# Mutating an antibody Fv against a Pasteurella immunity protein

The target was the self-protective colicin-like immunity protein from Pasteurella.

Target sequence: MVTPLIQFAIDFDKGKVSAFDFSDQYLDMWNSGDKTIGKHDKETGLVAAKIRSACDDYYPGDNYMIDENQFREEVRQYLSEINH

Starting Fv, numbered sequentially along each chain: VH: QVQLLESGGKLVKPGGSLRLSCAASGFPFHRYYMIWIRQAPGKGLEWISYINSRGSKSIYADSLMGRFTISRDNAKNSLYLQMNSLRTEDTAVYYCARRALKYDRLLGRFKLDSHWGQGTLVTVSS VL: DIVMTQSPLSLPVTPGEPASISCRSSQSLVDSFGGTYLEWYLQKPGQSPQLLIYLASNRASGVPDRFSGSGSGTDFTLKISRVEAEDAGVYYCMQSFNEPSTFGGGTKVEIK

Structure prediction before any mutation:
Amino acid sequence: MVTPLIQFAIDFDKGKVSAFDFSDQYLDMWNSGDKTIGKHDKETGLVAAKIRSACDDYYPGDNYMIDENQFREEVRQYLSEINH
Amino acid sequence: QVQLLESGGKLVKPGGSLRLSCAASGFPFHRYYMIWIRQAPGKGLEWISYINSRGSKSIYADSLMGRFTISRDNAKNSLYLQMNSLRTEDTAVYYCARRALKYDRLLGRFKLDSHWGQGTLVTVSS
Amino acid sequence: DIVMTQSPLSLPVTPGEPASISCRSSQSLVDSFGGTYLEWYLQKPGQSPQLLIYLASNRASGVPDRFSGSGSGTDFTLKISRVEAEDAGVYYCMQSFNEPSTFGGGTKVEIK
């Protein structure tokens, strides 16, 4: 069973969400105060936190931020650390 | 060098309004969520507000009762706190802070990036 | 909101002696991968708070190794193995598990 944060990352990995929208909305979900979002879930919380960190490193047009291809690859890599 | 500099604190009467500013430099301000924290004289620290990196989402302490508004201007590297309907219990030093818990892929662990400004004093008195 | 309770309120210490400060949270600060979202700050007189410890036990950059943090779940301790004069100030614990982040009431460490 996947948490809301992990499901959103899966949708991003499947190309259902733009990198811009994903990074912005993931950070909003992370900071919402909603305890059901899964950031502290037993099996997935570390992966969710790594993805949160990747969102901080992505910003279109920044000189030394990761680009979209690298951002997507990092998220895919982190998701592979769990069964989903 | 990371720097956060608060300004705008002064003496105001109860019921008045005041806008605080926080000027940021030495880091990519647009990547960080920001918070306001206050400290009444002789008292402890109180978290009061949060704004996400893009400025689209804000959260407030319930004790503020909708009287304060946090905002940011990423083009100017600036954070703001608009304070309305001020009360004597709002007397405090106000700090801005940036925080991020980041995964360092080279070290394989998380590190906290946390920095506070020097504070600006708001005094609410008749 | 997560309530943070600190003790003692005041701690007079002789230089060179150890000091210990307690912090308790109203709910667990531990996530599923063992991360414990507890921080310790020192506010020296006339200064803003400065980070000492994050994730319960990690020293921030530049913090001397006489400072150590421990604990998990709801009970946390900051220890200073040999207090120095520069360690005087008010110590705060803070949880970063949920927003709003909340602070303990503070412990004033005074050098006798």
């Amino acid at each position: 069973m996947v948490t809301p944060l992990i499901q959103f990352a899966i949708d991003f990995d499947k190309g259902k969400v733009s990198a811009f929208d994903f990074s912005d909305q993931y950070l909003d979900m992370w900071n919402s105060g909603d305890k059901t979002i899964g950031k502290h879930d037993k099996e997935t919380g570390l992966v969710a936190a790594k993805i949160r960190s990747a969102c901080d490193d992505y910003y279109p047009g920044d000189n030394y931020m990761i680009d979209e291809n690298q951002f997507r690859e990092e998220v895919r890599q982190y998701l592979s650390e769990i069964n989903h | 060098q990371v720097q956060l500099l608060e300004s705008g604190g002064k003496l105001v009467k109860p019921g008045g309004s005041l806008r605080l500013s926080c000027a940021a430099s030495g880091f990519p301000f647009h990547r960080y969520y920001m918070i306001w924290i206050r400290q009444a004289p002789g008292k402890g620290l109180e978290w009061i507000s949060y704004i996400n990196s893009r400025g689209s989402k804000s959260i407030y302490a319930d004790s503020l009762m909708g009287r304060f508004t946090i905002s940011r201007d990423n083009a100017k590297n600036s954070l703001y706190l608009q304070m309305n309907s001020l009360r004597t219990e709002d007397t405090a030093v106000y700090y801005c802070a940036r925080r991020a818990l980041k995964y360092d892929r080279l070290l394989g662990r998380f590190k906290l990036d946390s920095h506070w400004g020097q504070g600006t004093l708001v005094t609410v008195s008749s | 909101d997560i309530v943070m309770t600190q003790s003692p309120l005041s701690l007079p210490v002789t230089p060179g002696e150890p000091a210990s400060i307690s912090c308790r949270s109203s709910q667990s600060l531990v996530d599923s991968f063992g991360g414990t979202y507890l921080e310790w700050y020192l506010q020296k007189p006339g200064q803003s708070p400065q980070l000492l410890i994050y994730l319960a036990s990690n020293r921030a950059s530049g913090v001397p190794d006489r400072f150590s943090g421990s604990g998990s779940g709801t009970d946390f301790t900051l220890k200073i193995s040999r207090v120095e004069a520069e360690d005087a100030g008010v110590y705060y614990c803070m949880q970063s598990f949920n927003e709003p982040s909340t602070f303990g009431g503070g412990t004033k460490v005074e050098i006798k």

All structures and effects on binding described here were computed, not measured.

## Candidate 1: VH Phe103, VL Thr32 and Ser37

With phenylalanine in place of VH Tyr103, threonine in place of VL Ser32 and serine in place of VL Tyr37, predicted binding was essentially unchanged, and the starting design stayed. VH Phe103 still lay against target Lys50 and Tyr78, suggesting that the hydroxyl was dispensable. VL Thr32 lost the serine's hydrogen bonds to the target backbone.

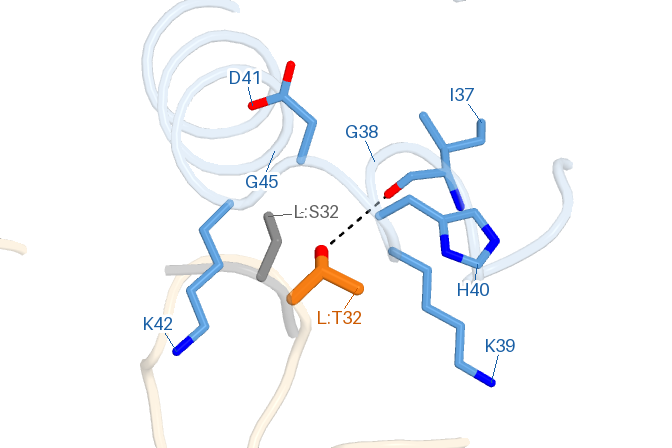
Threonine (orange) in place of VL Ser32 (gray), near target Ile37, Gly38 and Lys42 (blue). Only one of the repeated predictions is pictured each time, with dashes for its possible hydrogen bonds; the text counts only contacts that most of the models share.

## Candidate 2: VH His33, Gly53 and Ile103

Histidine, glycine and isoleucine in place of VH Tyr33, Ser53 and Tyr103 lowered predicted affinity. The complex could not be modelled reliably. Of the replaced residues, only VH Tyr103 had made substantial contacts, so losing its ring was a plausible cause.

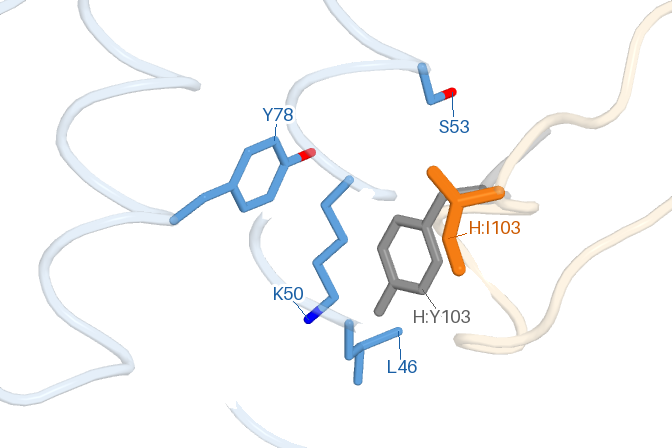
Isoleucine in place of VH Tyr103, with target Lys50, Ser53 and Tyr78.

## Candidate 3: VH Pro30 and Val33, VL Trp33

Proline and valine in place of VH His30 and Tyr33, with tryptophan in place of VL Phe33, improved predicted binding, making this the best design so far. The indole kept the phenylalanine's contacts with target Gly45 and Leu46 and also reached Ala49. Neither new VH residue held a steady contact, so fuller coverage of this nonpolar helix face probably outweighed losing the histidine's contacts with target Tyr59 and Asp62.

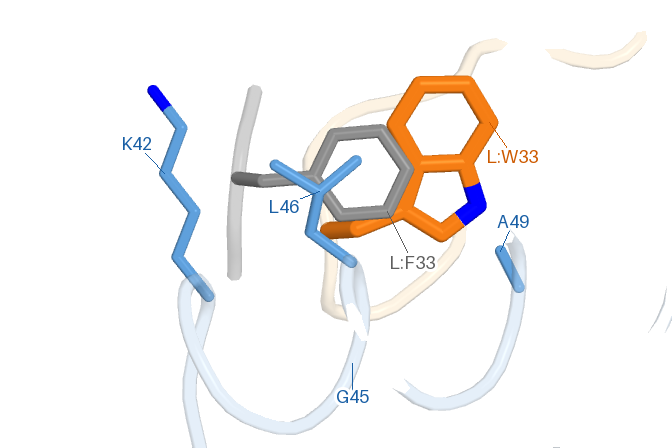
Tryptophan in place of VL Phe33, beside target Gly45, Leu46 and Ala49.

## Candidate 4: VH Arg103, Lys105 and Tyr110

Arginine, lysine and tyrosine in place of VH Tyr103, Arg105 and Phe110 were strongly disfavored by the calculation. No dependable pose emerged. A positive charge beside target Lys50 may have been costly, as might a hydroxyl where VH Phe110 had met target Leu46 and Ala49.

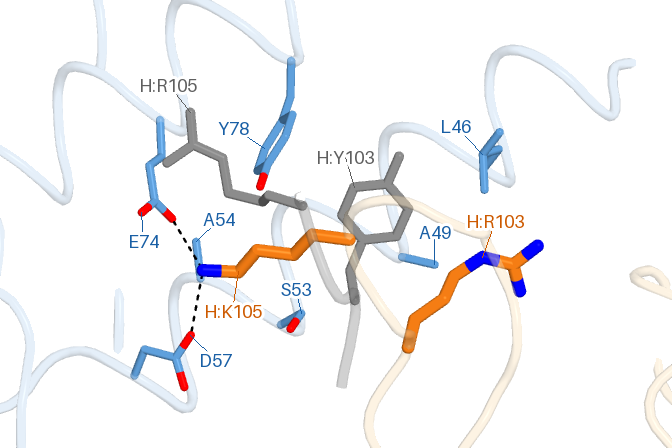
Arginine and lysine in place of VH Tyr103 and Arg105, with target Glu74 and Tyr78.

## Candidate 5: VH Val31, Lys53 and Arg102

Valine, lysine and arginine in place of VH Arg31, Ser53 and Lys102 gave higher predicted affinity, and all were carried forward. Where the serine had made no lasting contact, VH Lys53 lay along target Leu27 and Tyr59 and hydrogen-bonded to target Ser23 and the backbone of Cys55 and Tyr58. Lysine suits such a site, offering an amino group to carbonyl oxygens at the end of a long aliphatic arm.

VH Val31 packed against target Asp57 and Tyr64, while VH Arg102 kept the salt bridge to target Asp57 and added contact with Met65. Any of these could have contributed.

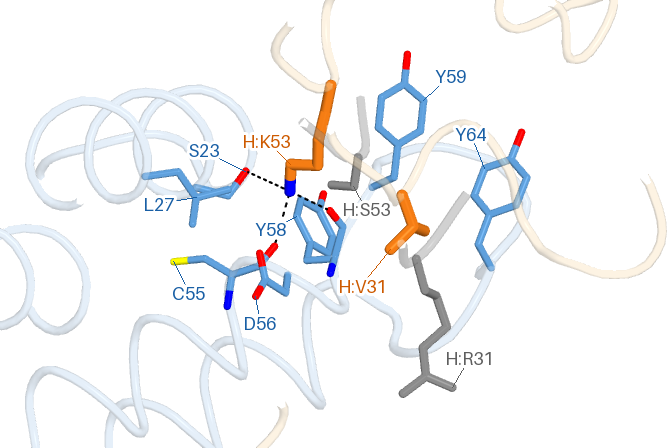
Valine and lysine in place of VH Arg31 and Ser53, among target Ser23, Cys55, Tyr58 and Tyr64.

## Candidate 6: VH Val53 and Thr105

With valine in place of VH Lys53 and threonine in place of VH Arg105, predicted binding was greatly reduced. Valine could not supply the lysine's hydrogen bonds, and threonine lost the bond to target Gln77. The Fv shifted, and VH Arg54 took over the lysine's hydrogen-bond partners, apparently without making up the loss.

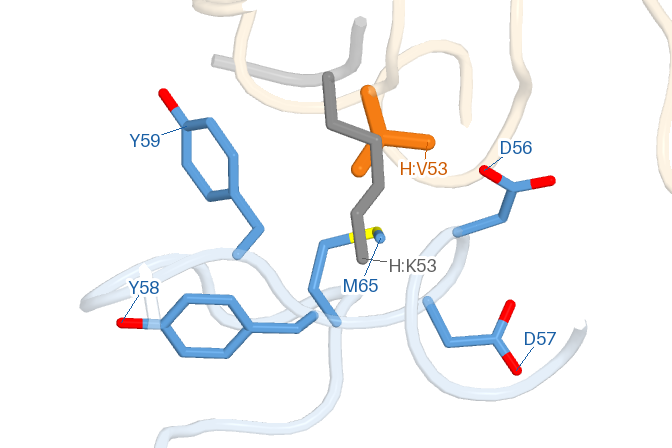
Valine in place of VH Lys53, near target Asp56 and Met65, with the old binder laid onto the new pose.

## Candidate 7: VH His30, Arg31 and Ser53

Restoring histidine, arginine and serine in place of VH Pro30, Val31 and Lys53 lowered predicted affinity. Their packing against target Tyr59 and Tyr64 disappeared along with the lysine's hydrogen bonds, supporting the idea that this region contributed to candidate 5's gain.

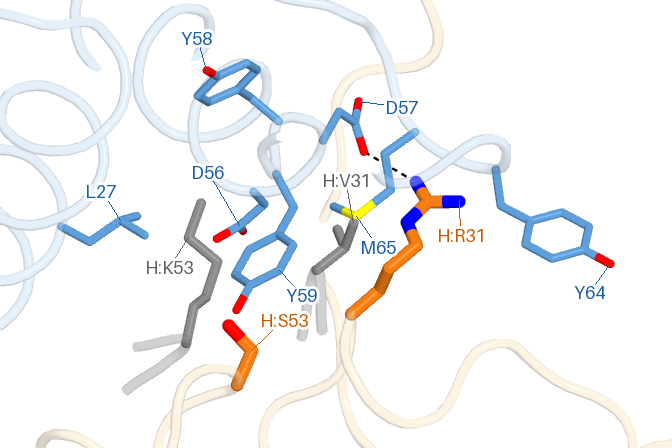
Arginine and serine in place of VH Val31 and Lys53, near target Asp56, Tyr59 and Tyr64.

## Candidate 8: VH Ala31 and His57, VL Glu97

Alanine and histidine in place of VH Val31 and Lys57, with glutamate in place of VL Phe97, left predicted binding about the same and were not kept. The alanine found target Tyr59, and the histidine still touched target Asp28. VL Glu97 preserved a hydrogen bond to target Lys35 through its own backbone, which may explain the tolerance there.

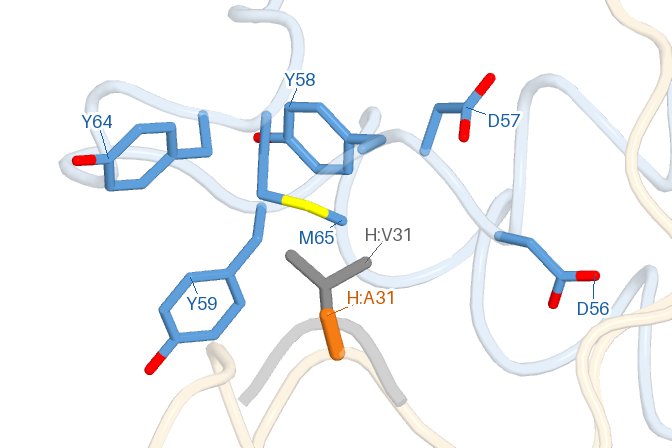
Alanine in place of VH Val31, beside target Asp57, Tyr59 and Tyr64.

## Candidate 9: VH Gln54, Leu100 and Tyr102

Glutamine, leucine and tyrosine in place of VH Arg54, Ala100 and Arg102 made predicted affinity much lower. The leucine kept the contact with target Asp56, but the arginines' salt bridges to target Asp21, Asp24 and Asp57 were gone. The glutamine's neutral hydrogen bond to Asp24 seemed a poor substitute on so acidic a surface.

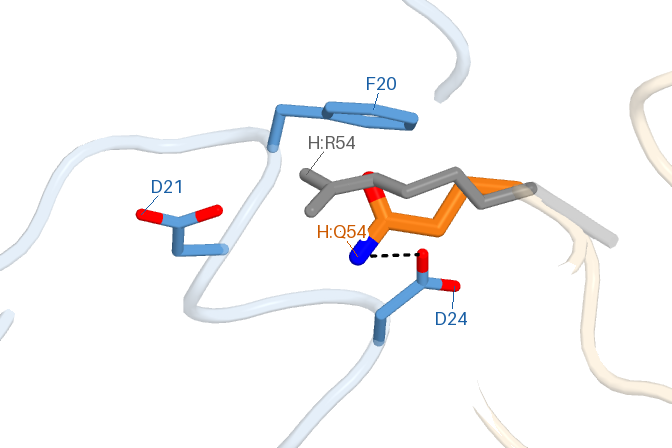
Glutamine in place of VH Arg54, with target Phe20, Asp21 and Asp24.

## Candidate 10: VH Lys54 and Val103, VL Tyr33

Lysine and valine in place of VH Arg54 and Tyr103, with tyrosine in place of VL Trp33, sharply reduced predicted binding. Despite its charge, the lysine did not reproduce the arginine's salt bridges, and the valine no longer reached target Lys50 or Tyr78. VL Tyr33 retained the tryptophan's partners, making the VH mutations the likelier causes.

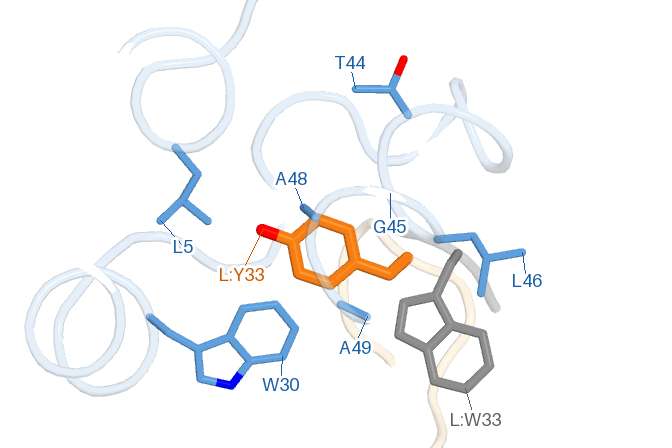
Tyrosine in place of VL Trp33, near target Gly45, Leu46 and Ala49.

## Candidate 11: VH Val103, VL Thr32 and Glu33

Valine in place of VH Tyr103, with threonine and glutamate in place of VL Ser32 and Trp33, was heavily disfavored by the calculation. The Fv's placement was too uncertain to assign contacts. Removing both aromatic side chains and offering a carboxylate to a nonpolar patch could account for the result.

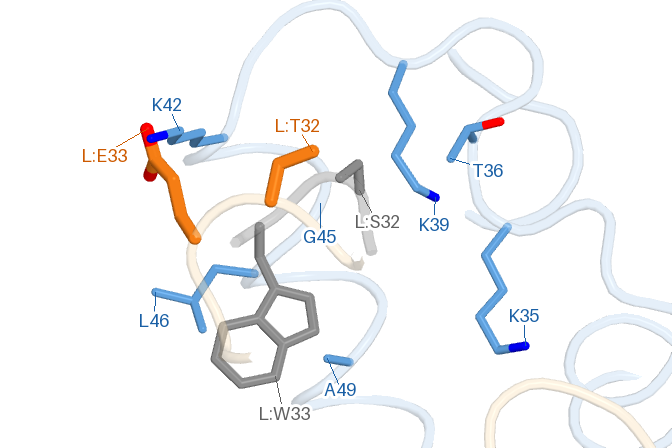
Threonine and glutamate in place of VL Ser32 and Trp33, laid onto the earlier pose near target Lys39 and Leu46.

## Candidate 12: VH Phe101 and Ala105, VL Tyr98

With phenylalanine and alanine in place of VH Leu101 and Arg105, and tyrosine in place of VL Asn98, predicted affinity was lower. The tyrosine settled against target Gly33, and the backbone at VH position 101 switched its hydrogen bond from target Arg52 to Asp56. Losing the arginine's bond to target Gln77 may have outweighed the new packing.

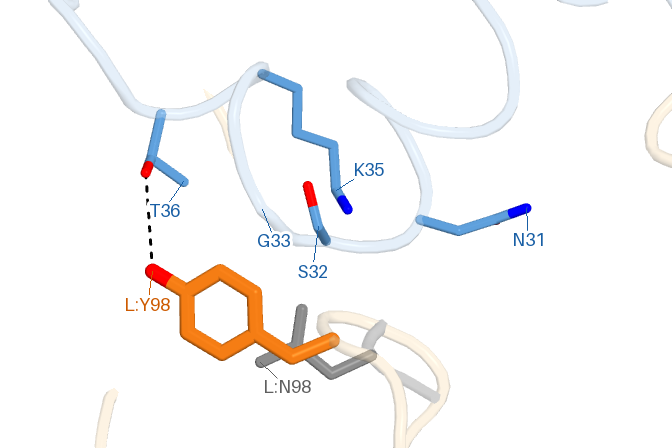
Tyrosine in place of VL Asn98, beside target Asn31, Gly33 and Lys35.

## Candidate 13: VH Lys102, VL Tyr33

Lysine in place of VH Arg102 and tyrosine in place of VL Trp33 reduced predicted binding. The lysine kept the salt bridge to target Asp57 but traded Met65 for Asp56, while the tyrosine covered the same helix face and added target Lys42. These contacts did not clearly explain the decline.

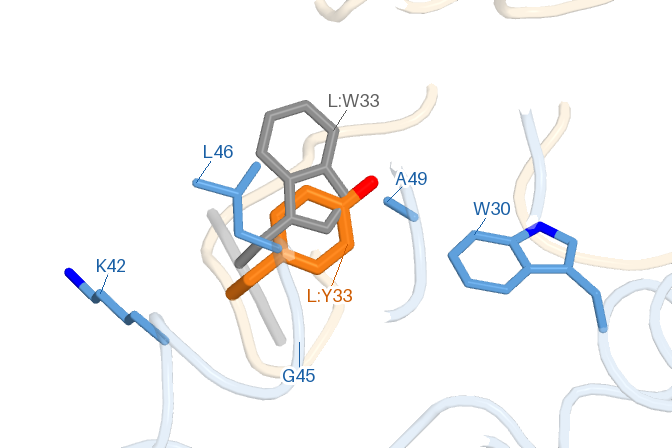
Tyrosine in place of VL Trp33, with target Lys42, Gly45, Leu46 and Ala49.

## Candidate 14: VH Leu31, VL Tyr32

Leucine in place of VH Val31, paired with tyrosine in place of VL Ser32, was disfavored by the calculation. The tyrosine met target His40 instead of Lys39. The leucine touched more of the target's Tyr58 to Met65 loop, but VH Lys53 lost target Ser23 and Tyr59, suggesting that the added bulk disturbed a valuable neighbor.

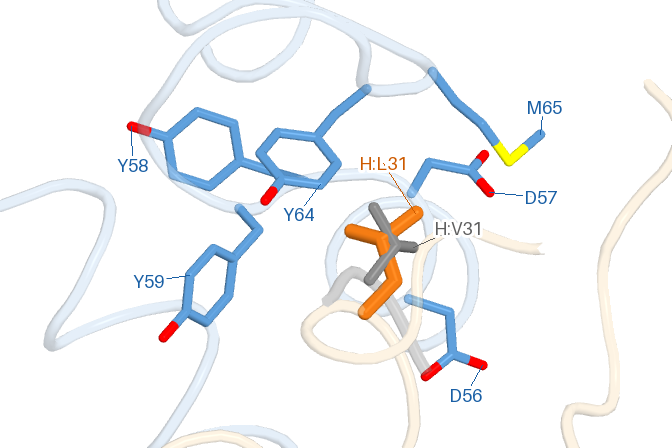
Leucine in place of VH Val31, among target Tyr58, Tyr59, Tyr64 and Met65.

## Candidate 15: VH Gly30 and Tyr33

Glycine in place of VH Pro30 and tyrosine in place of VH Val33 improved predicted binding, replacing candidate 5 as the best design so far. Unlike the valine, the restored tyrosine packed against target Asn31 and hydrogen-bonded to Arg52, residues it had only grazed in the starting design. Glycine gave up the proline's packing against target Tyr59 and Tyr64, but its flexibility may have let neighboring residues settle differently.

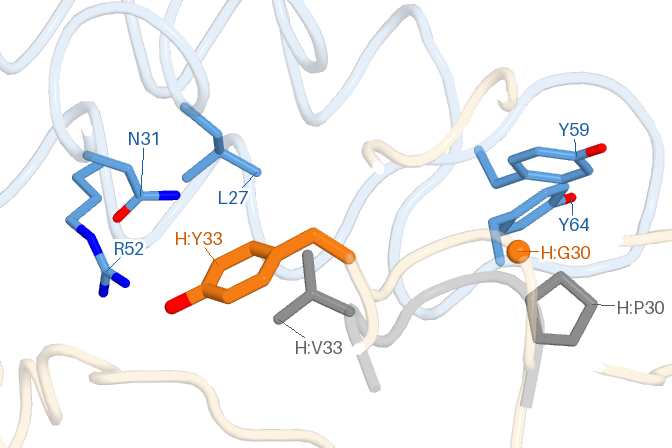
Glycine and tyrosine in place of VH Pro30 and Val33, with target Asn31, Arg52, Tyr59 and Tyr64.

## Candidate 16: VH Lys105, VL Phe33 and Leu99

Lysine in place of VH Arg105, with phenylalanine and leucine in place of VL Trp33 and Glu99, gave much lower predicted affinity. The lysine exchanged contacts with target Gln77 and Tyr78 for a salt bridge to Glu74, while both VL positions kept their partners. The contacts did not account for so large a drop.

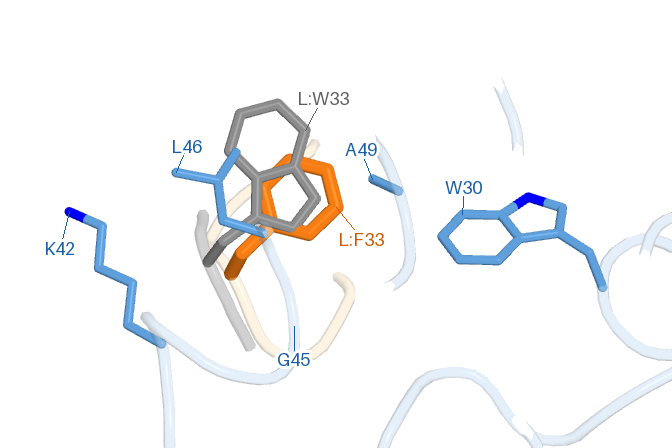
Phenylalanine in place of VL Trp33, near target Lys42, Leu46 and Ala49.

## Candidate 17: VL Leu30, Phe33 and Gly96

With leucine, phenylalanine and glycine in place of VL Val30, Trp33 and Ser96, predicted binding was reduced. Of these positions, only 33 steadily touched the target. Phenylalanine still met target Gly45, Leu46 and Ala49, but its smaller ring probably covered them less fully, although indirect effects of the other mutations remained possible.

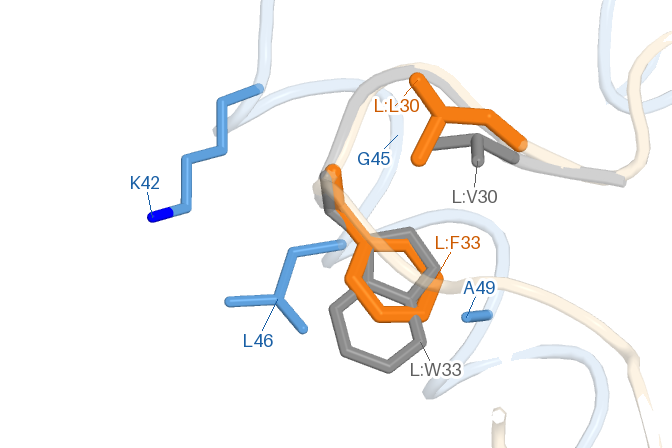
Phenylalanine and leucine in place of VL Trp33 and Val30, with target Gly45, Leu46 and Ala49.

## The final design and what the target favors

Candidate 15 was the best overall, with predicted binding far better than at the start. It carried VH Gly30, Val31, Lys53 and Arg102 and VL Trp33 as its net mutations.

Final sequences: VH: QVQLLESGGKLVKPGGSLRLSCAASGFPFGVYYMIWIRQAPGKGLEWISYINKRGSKSIYADSLMGRFTISRDNAKNSLYLQMNSLRTEDTAVYYCARRALRYDRLLGRFKLDSHWGQGTLVTVSS VL: DIVMTQSPLSLPVTPGEPASISCRSSQSLVDSWGGTYLEWYLQKPGQSPQLLIYLASNRASGVPDRFSGSGSGTDFTLKISRVEAEDAGVYYCMQSFNEPSTFGGGTKVEIK

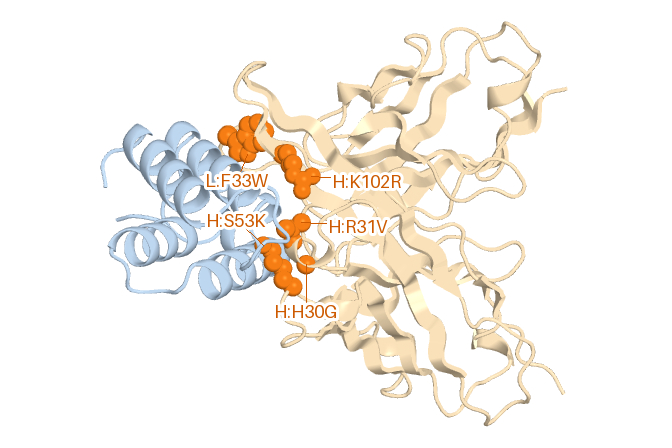
The final complex, with the target pale blue, the Fv pale orange and side chains that differ from the start as orange spheres.

The predictions favored long basic side chains against the target's acidic and polar sites: VH Arg54 at target Asp21 and Asp24, VH Arg102 at Asp57, VH Arg105 at Gln77, and VH Lys53 at Ser23 and the backbone of Cys55 and Tyr58. Along the helix from target Gly45 to Lys50 they favored aromatic rings: VL Trp33, VH Phe110, and tyrosine or phenylalanine at VH position 103. VH Tyr33, Tyr50 and Asn52 added hydrogen bonds around target Asp28, Asn31 and Arg52, and a small nonpolar residue suited VH position 31.

The calculation disfavored candidates that shortened or neutralized those basic residues, even by putting lysine in place of arginine, and those that replaced VL Trp33, removed the ring at VH position 103 or enlarged VH Val31. Because mutations always came in groups, each of these preferences remained an inference.